Q: What is the target, and where does the binder sit?

A: It is an addiction module toxin of the HicA family. The binder, a nanobody, is modelled against a site spanning strands, a helical stretch and nearby loops. All structures and binding outcomes here are computed predictions, with no experiment behind them.

Q: Here is the target: MPKLKRISGEEAIKRLEKLGFKQIRRRGSHVVLKKQTSEGEIGCVVPLHKELAIGALRGILKQAKLTVEEFSKV

And the starting nanobody: QVQLQESGGGLVQAGSSLRLACAATGSTANIVEIGWYRQAPGKQRGMVAIILLGDVPLYADSVKGRFTISRDNAKNTVYLQMNSLKPEDTATYYCHASSFDFDSDDDDDYDYWGQGTQVTVSS

Folding the sequences together gives this model.
Amino acid sequence: MPKLKRISGEEAIKRLEKLGFKQIRRRGSHVVLKKQTSEGEIGCVVPLHKELAIGALRGILKQAKLTVEEFSKV
Amino acid sequence: QVQLQESGGGLVQAGSSLRLACAATGSTANIVEIGWYRQAPGKQRGMVAIILLGDVPLYADSVKGRFTISRDNAKNTVYLQMNSLKPEDTATYYCHASSFDFDSDDDDDYDYWGQGTQVTVSS
């Protein structure tokens, strides 16, 4: 099974955009992203750290309704 | 830990409005989203509306344009204004909050739920 690697906030945002998320708001040290699905909107909050903590990245994926596998393929 | 208390439910006729409130207390600093889910008997609990950190609202398509979520940071309270209510909006409405620490390597994310408040919309 793929494992999460430490990546930057900007790299996480790029991957989320490839998965259909759009940046909606950039405030201070965070970016909010949103995606329209067939049942409604989903979204997540990404800190603009040079290296995301693994726990933070897991939390982001949970908000985004993404598995580690889906996120790792992009 | 976070405690969530809902209020504002009730029995109303179709076309009416209700306003739900959810008061959050406890360790609220790491809340990254807060809002409302609902569950009708025999159905799965589903998102209605949430506010993300940075005051970005998200809505289920079934309530968009009729429901408005808002937050009063001074009172640590989130409101759901429900207009043009329909019988299919009948459900138990639960306040929900998610928290995690962006600066921690710990796998310590948490989901908090209120006890629920009943909304019943009759035709």

Numbering each chain sequentially, without an antibody scheme, what touches what?

A: The binder's CDR2 lies on the target's strands, around Val32 and Glu41 to Val45. In CDR1, Glu33 hydrogen-bonds to target Gln63. CDR3 sets Phe100 against the target's helix, while its aspartates form salt bridges with target Arg6 and Lys62. This design is our initial reference, the running best on which each variant is built.

Q: What does Leu52→Glu do in CDR2?

A: Predicted binding is greatly reduced. The leucine rests against target Val32, Gly43 and Cys44, whereas the variant has no reliable binding pose. This largely nonpolar patch probably tolerates a charge poorly.

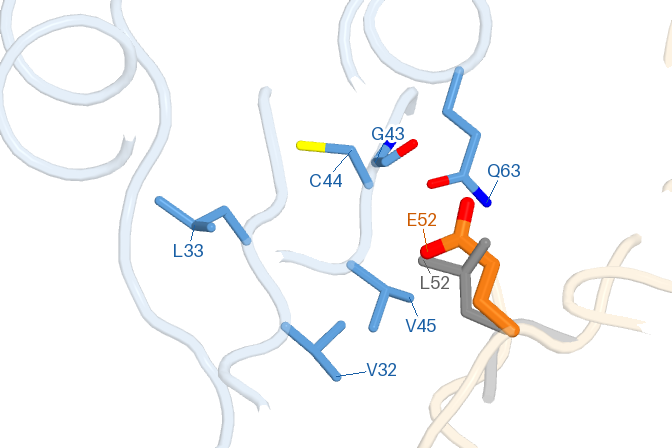
Leu52→Glu overlaid on the reference pose near target Val32, Gly43 and Cys44, with the old side chain gray, the new one orange and target residues blue. These views use one predicted model apiece and draw its polar contacts as dashes; only those that persist from model to model count as bonds in the text.

Q: What about Tyr59→Gln + Phe102→Val, in CDR2 and CDR3?

A: The variant ranks lower. Position 59 loses its backbone hydrogen bonds with target Glu41, and the smaller valine gives up phenylalanine's contact with target His30 and Pro47. Hydrogen bonds from binder Glu33 and Asp61 also disappear. Either mutation could be responsible.

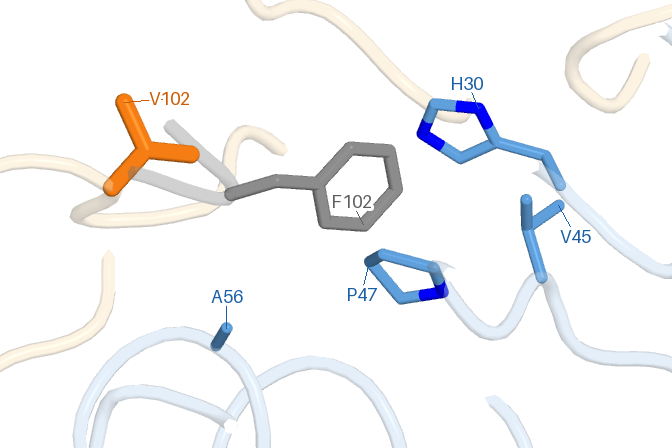
Phe102→Val with target His30, Val45, Pro47 and Ala56.

Q: And Glu33→Asp + Asp107→Glu, in CDR1 and CDR3?

A: Predicted binding is greatly improved, and this becomes the reference. Asp33 keeps the hydrogen bond to target Gln63, while Glu107 lies against target Arg58, which aspartate only grazes. Binder Ser104 gains a backbone hydrogen bond with target Gly55. Both charges are preserved, so side-chain reach probably matters, though neither mutation can be credited alone.

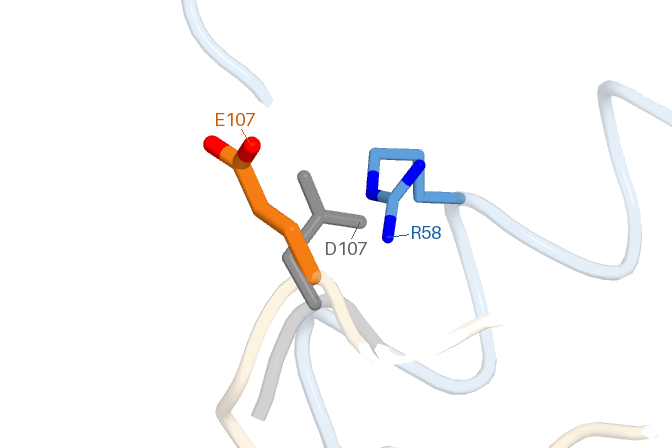
Asp107→Glu with target Arg58.

Q: How does Phe100→Gly + Asp106→Trp fare in CDR3?

A: It ranks lower. Phe100 covers target Ala56, Gly59, Ile60 and Gln63, and glycine has no side chain to replace it. Position 106 only skims the target with either residue. The missing ring is a plausible cause, but the pair does not isolate it.

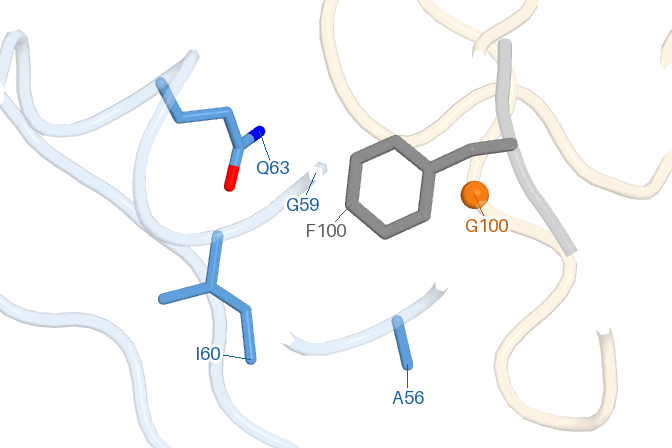
Phe100→Gly with target Ala56, Gly59, Ile60 and Gln63.

Q: What happens with Val56→Ser in CDR2?

A: Predicted binding is reduced. Valine fits against target Arg25 and Val32, which serine hardly reaches. A smaller, polar side chain seems to cover this strand surface less well.

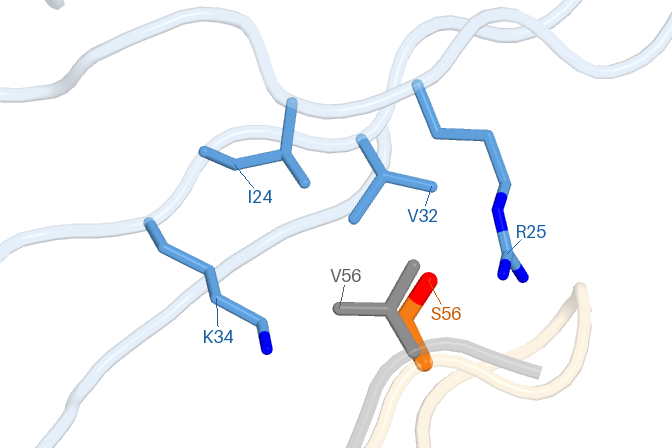
Val56→Ser with target Ile24, Arg25, Val32 and Lys34.

Q: And Asp55→Trp + Leu58→Tyr, also in CDR2?

A: This ranks far lower. In the reference, Asp55 has a backbone hydrogen bond with target Arg25, and Leu58 nestles against target Lys34, Glu41, Ile42 and Gly43. The variant cannot be placed with confidence. Either larger ring might crowd the strands.

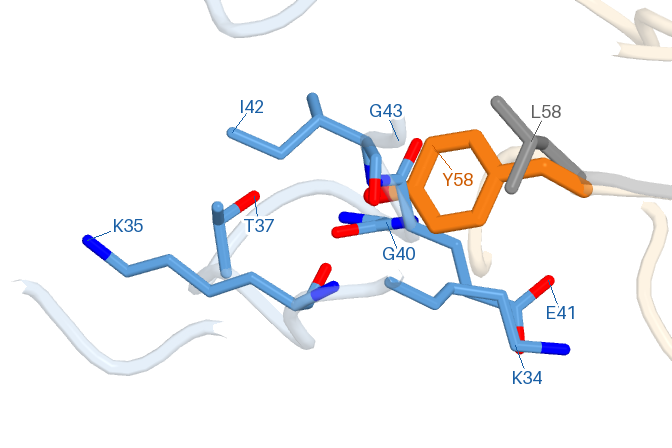
Leu58→Tyr overlaid on the reference pose near target Lys34, Glu41, Ile42 and Gly43.

Q: What does Leu52→Asp do in CDR2?

A: It sharply reduces predicted binding. Leucine touches target Gly43 in this reference, and with aspartate no dependable pose emerges. Acids of two lengths fare alike, suggesting that the trouble is trading a hydrophobic side chain for a negative charge.

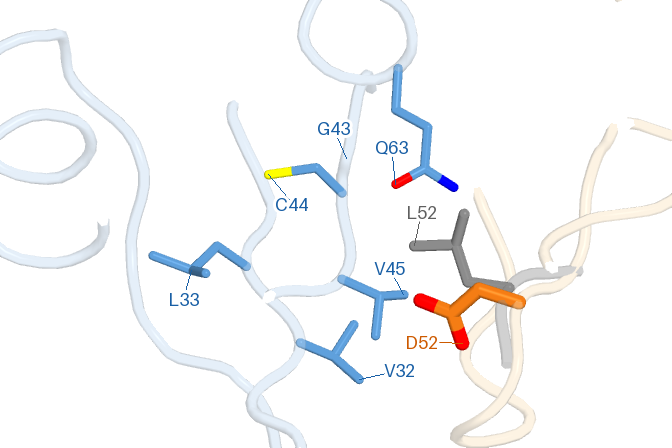
Leu52→Asp overlaid on the reference pose near target Val32, Gly43 and Cys44.

Q: How about Pro57→Ala + Ser98→Leu, in CDR2 and CDR3?

A: The pair ranks higher and is carried forward. Ala57 makes a backbone hydrogen bond with target Lys34, which proline only brushes. Leu98 leans on target Lys62 and Gln63, where serine has no stable contact. Removing proline may free the backbone, and leucine may cover the carbon stems of those polar residues; either could help.

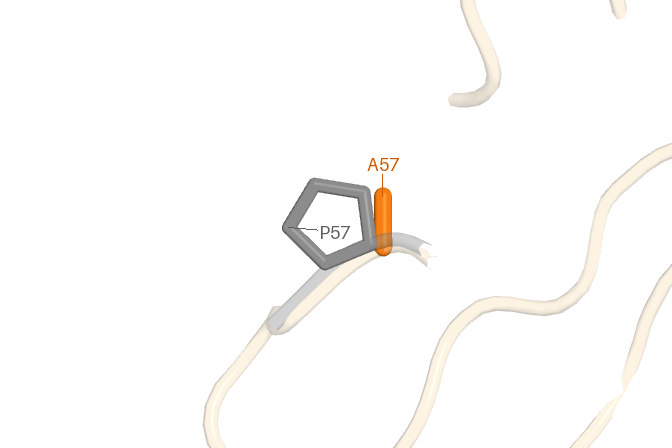
Pro57→Ala, with no target residue near enough to be drawn.

Q: What about Val32→Thr + Asp33→Val in the binder's CDR1?

A: Predicted binding is greatly reduced. Both original residues engage target Gln63, Asp33 through a hydrogen bond. Both replacements touch target Val45, and Val33 still meets Gln63, but its side chain cannot hydrogen-bond. CDR2 contacts also shift, so the lost bond may be only part of the cause.

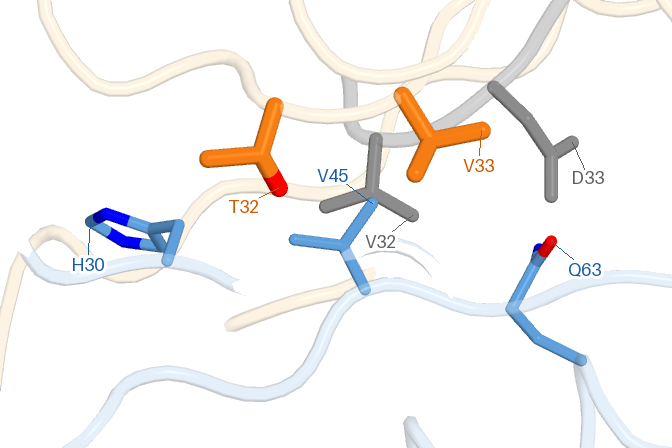
Val32→Thr + Asp33→Val with target His30, Val45 and Gln63.

Q: And Leu58→Lys in CDR2?

A: The variant ranks far lower. Leucine's fit against target Lys34 and Glu41 to Gly43 gives way to an uncertain pose. Although target Glu41 offers an opposite charge, this spot appears to favor nonpolar packing, and target Lys34 may repel another lysine.

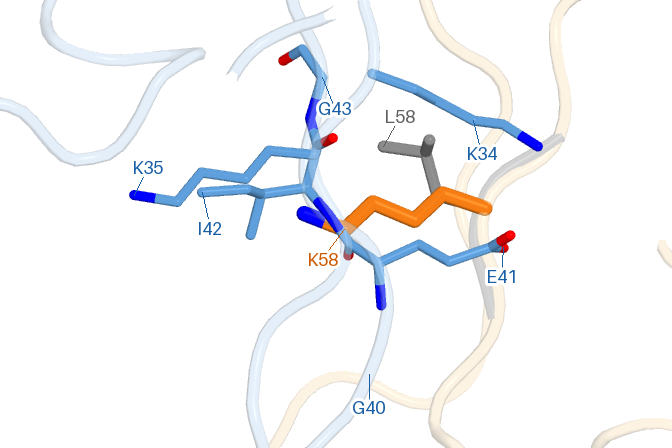
Leu58→Lys overlaid on the reference pose near target Lys34, Glu41, Ile42 and Gly43.

Q: What follows from Asp33→Lys in CDR1?

A: Predicted binding is much reduced. The hydrogen bond to target Gln63 vanishes, and lysine finds no lasting partner. Binder Val32 also loses contact with that glutamine. Glutamate and aspartate can both accept a hydrogen bond from its amide, while valine and lysine side chains cannot, suggesting that position 33 needs an acceptor.

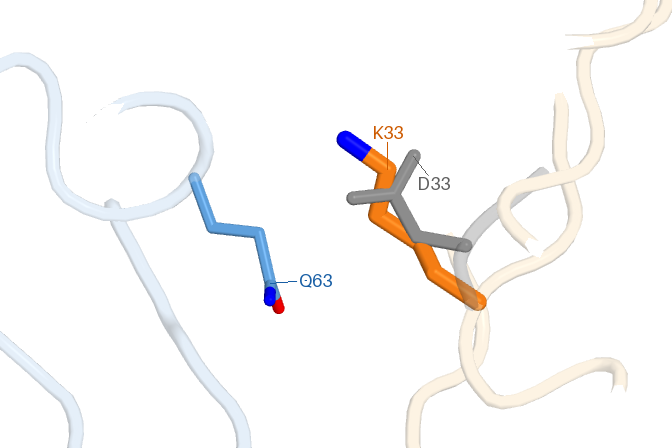
Asp33→Lys with target Gln63.

Q: How does Phe100→Tyr + Ser104→Asn fare in CDR3?

A: It ranks far lower. Tyrosine gains a hydrogen bond to the backbone of target Val45 but loses contact with target Ile60 and Gln63. Asn104 lacks serine's backbone bond to target Gly55. The new bond apparently cannot offset a poorer fit along the helix, whichever mutation causes it.

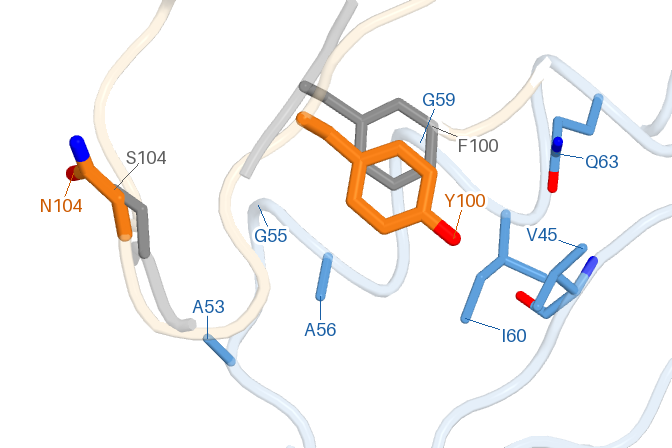
Phe100→Tyr + Ser104→Asn with target Val45, Gly55, Ala56, Gly59 and Ile60.

Q: And Leu98→Asp + Glu107→Asp, in the same loop?

A: Predicted binding is reduced. Asp98 forms a salt bridge with target Lys62 in place of leucine's packing against Lys62 and Gln63. The shorter Asp107 loses target Ile54 and scarcely reaches Arg58. Together, the lost contacts seem to outweigh the new charge pair.

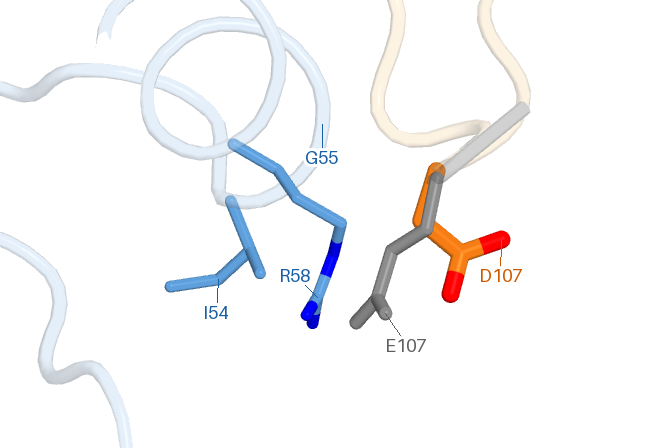
Glu107→Asp with target Ile54, Gly55 and Arg58.

Q: What does Gly54→Phe do in CDR2?

A: Predicted binding is improved, making this the reference. The backbone hydrogen bond with target Arg25 stays, and the ring adds contact with target Arg27, His30 and Val32, probably filling space that glycine leaves open. Elsewhere, binder Tyr37 gains a hydrogen bond to target Lys65, while binder Asp109 loses its salt bridge with target Lys62.

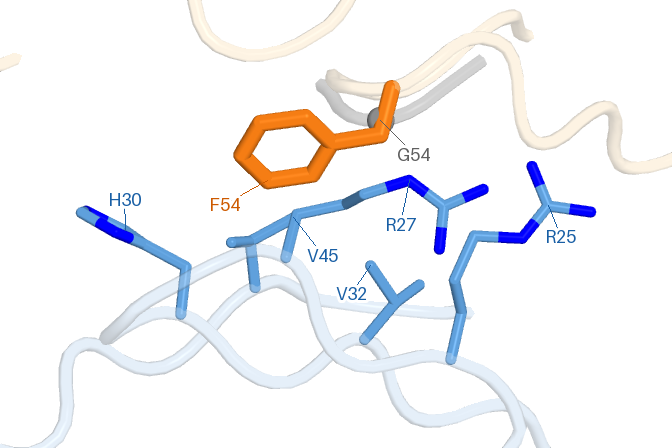
Gly54→Phe with target Arg25, Arg27, His30 and Val32.

Q: What about its neighbor, Leu53→Met?

A: Predicted binding is essentially unchanged, and the reference keeps leucine. Both side chains rest on target Val45, which seems to accept either of these similarly sized hydrophobic residues.

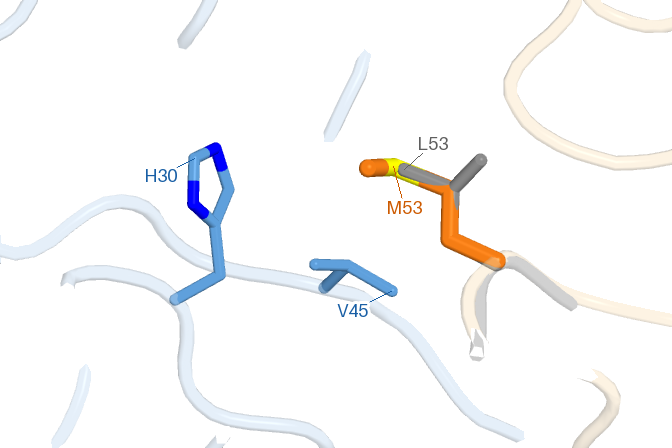
Leu53→Met with target His30 and Val45.

Q: And Leu58→Lys + Asp103→Asn, in CDR2 and CDR3?

A: This ranks far lower. In the reference, Leu58 sits against target Lys34 and Glu41 to Gly43, while Asp103 only grazes target His49 and Ala53. The variant has no trustworthy pose. Leu58→Lys alone has the same effect, so it is the likely cause.

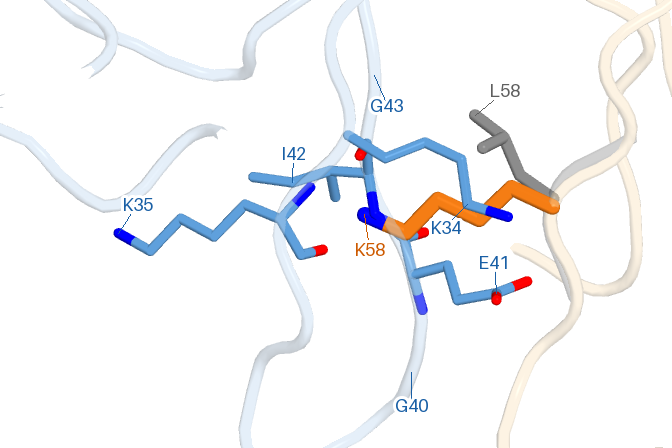
Leu58→Lys overlaid on the reference pose beside target Lys34 and Gly40 to Gly43.

Q: Which design is best overall?

A: The one carrying Glu33→Asp + Gly54→Phe + Pro57→Ala + Ser98→Leu + Asp107→Glu. It ranks far higher than the start, and its interface is predicted with confidence.

Its sequence is: QVQLQESGGGLVQAGSSLRLACAATGSTANIVDIGWYRQAPGKQRGMVAIILLFDVALYADSVKGRFTISRDNAKNTVYLQMNSLKPEDTATYYCHALSFDFDSDDEDDYDYWGQGTQVTVSS

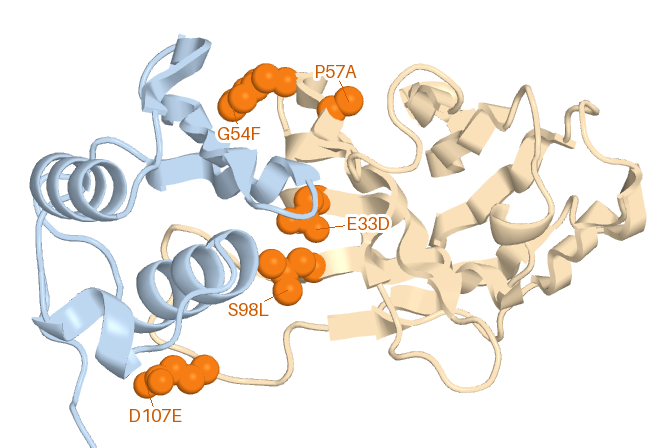
The whole final complex, with the target pale blue, the binder pale orange and side chains that differ from the start as orange spheres.

Q: So what does this target want from a binder?

A: Against the target's strands, the predictions favor a hydrophobic CDR2: leucines at 52 and 58, leucine or methionine at 53, phenylalanine at 54 and valine at 56. Beside these, binder Tyr59, Asp61 and Lys64 make polar contacts with target Gln36, Glu39 and Glu41.

Around the helix, they favor an acidic hydrogen-bond acceptor at binder position 33 for target Gln63. In CDR3, where the evidence comes from paired mutations, they favor nonpolar bulk from Leu98, Phe100 and Phe102, backbone bonding from Ser104, and glutamate's reach at 107 toward target Arg58. Binder Asp105 and Asp111 pair with target Arg6 and Lys62.

They disfavor acids at binder position 52, lysine at 33 or 58, and serine at 56. Variants that give up packing while gaining a single hydrogen bond or salt bridge also rank lower.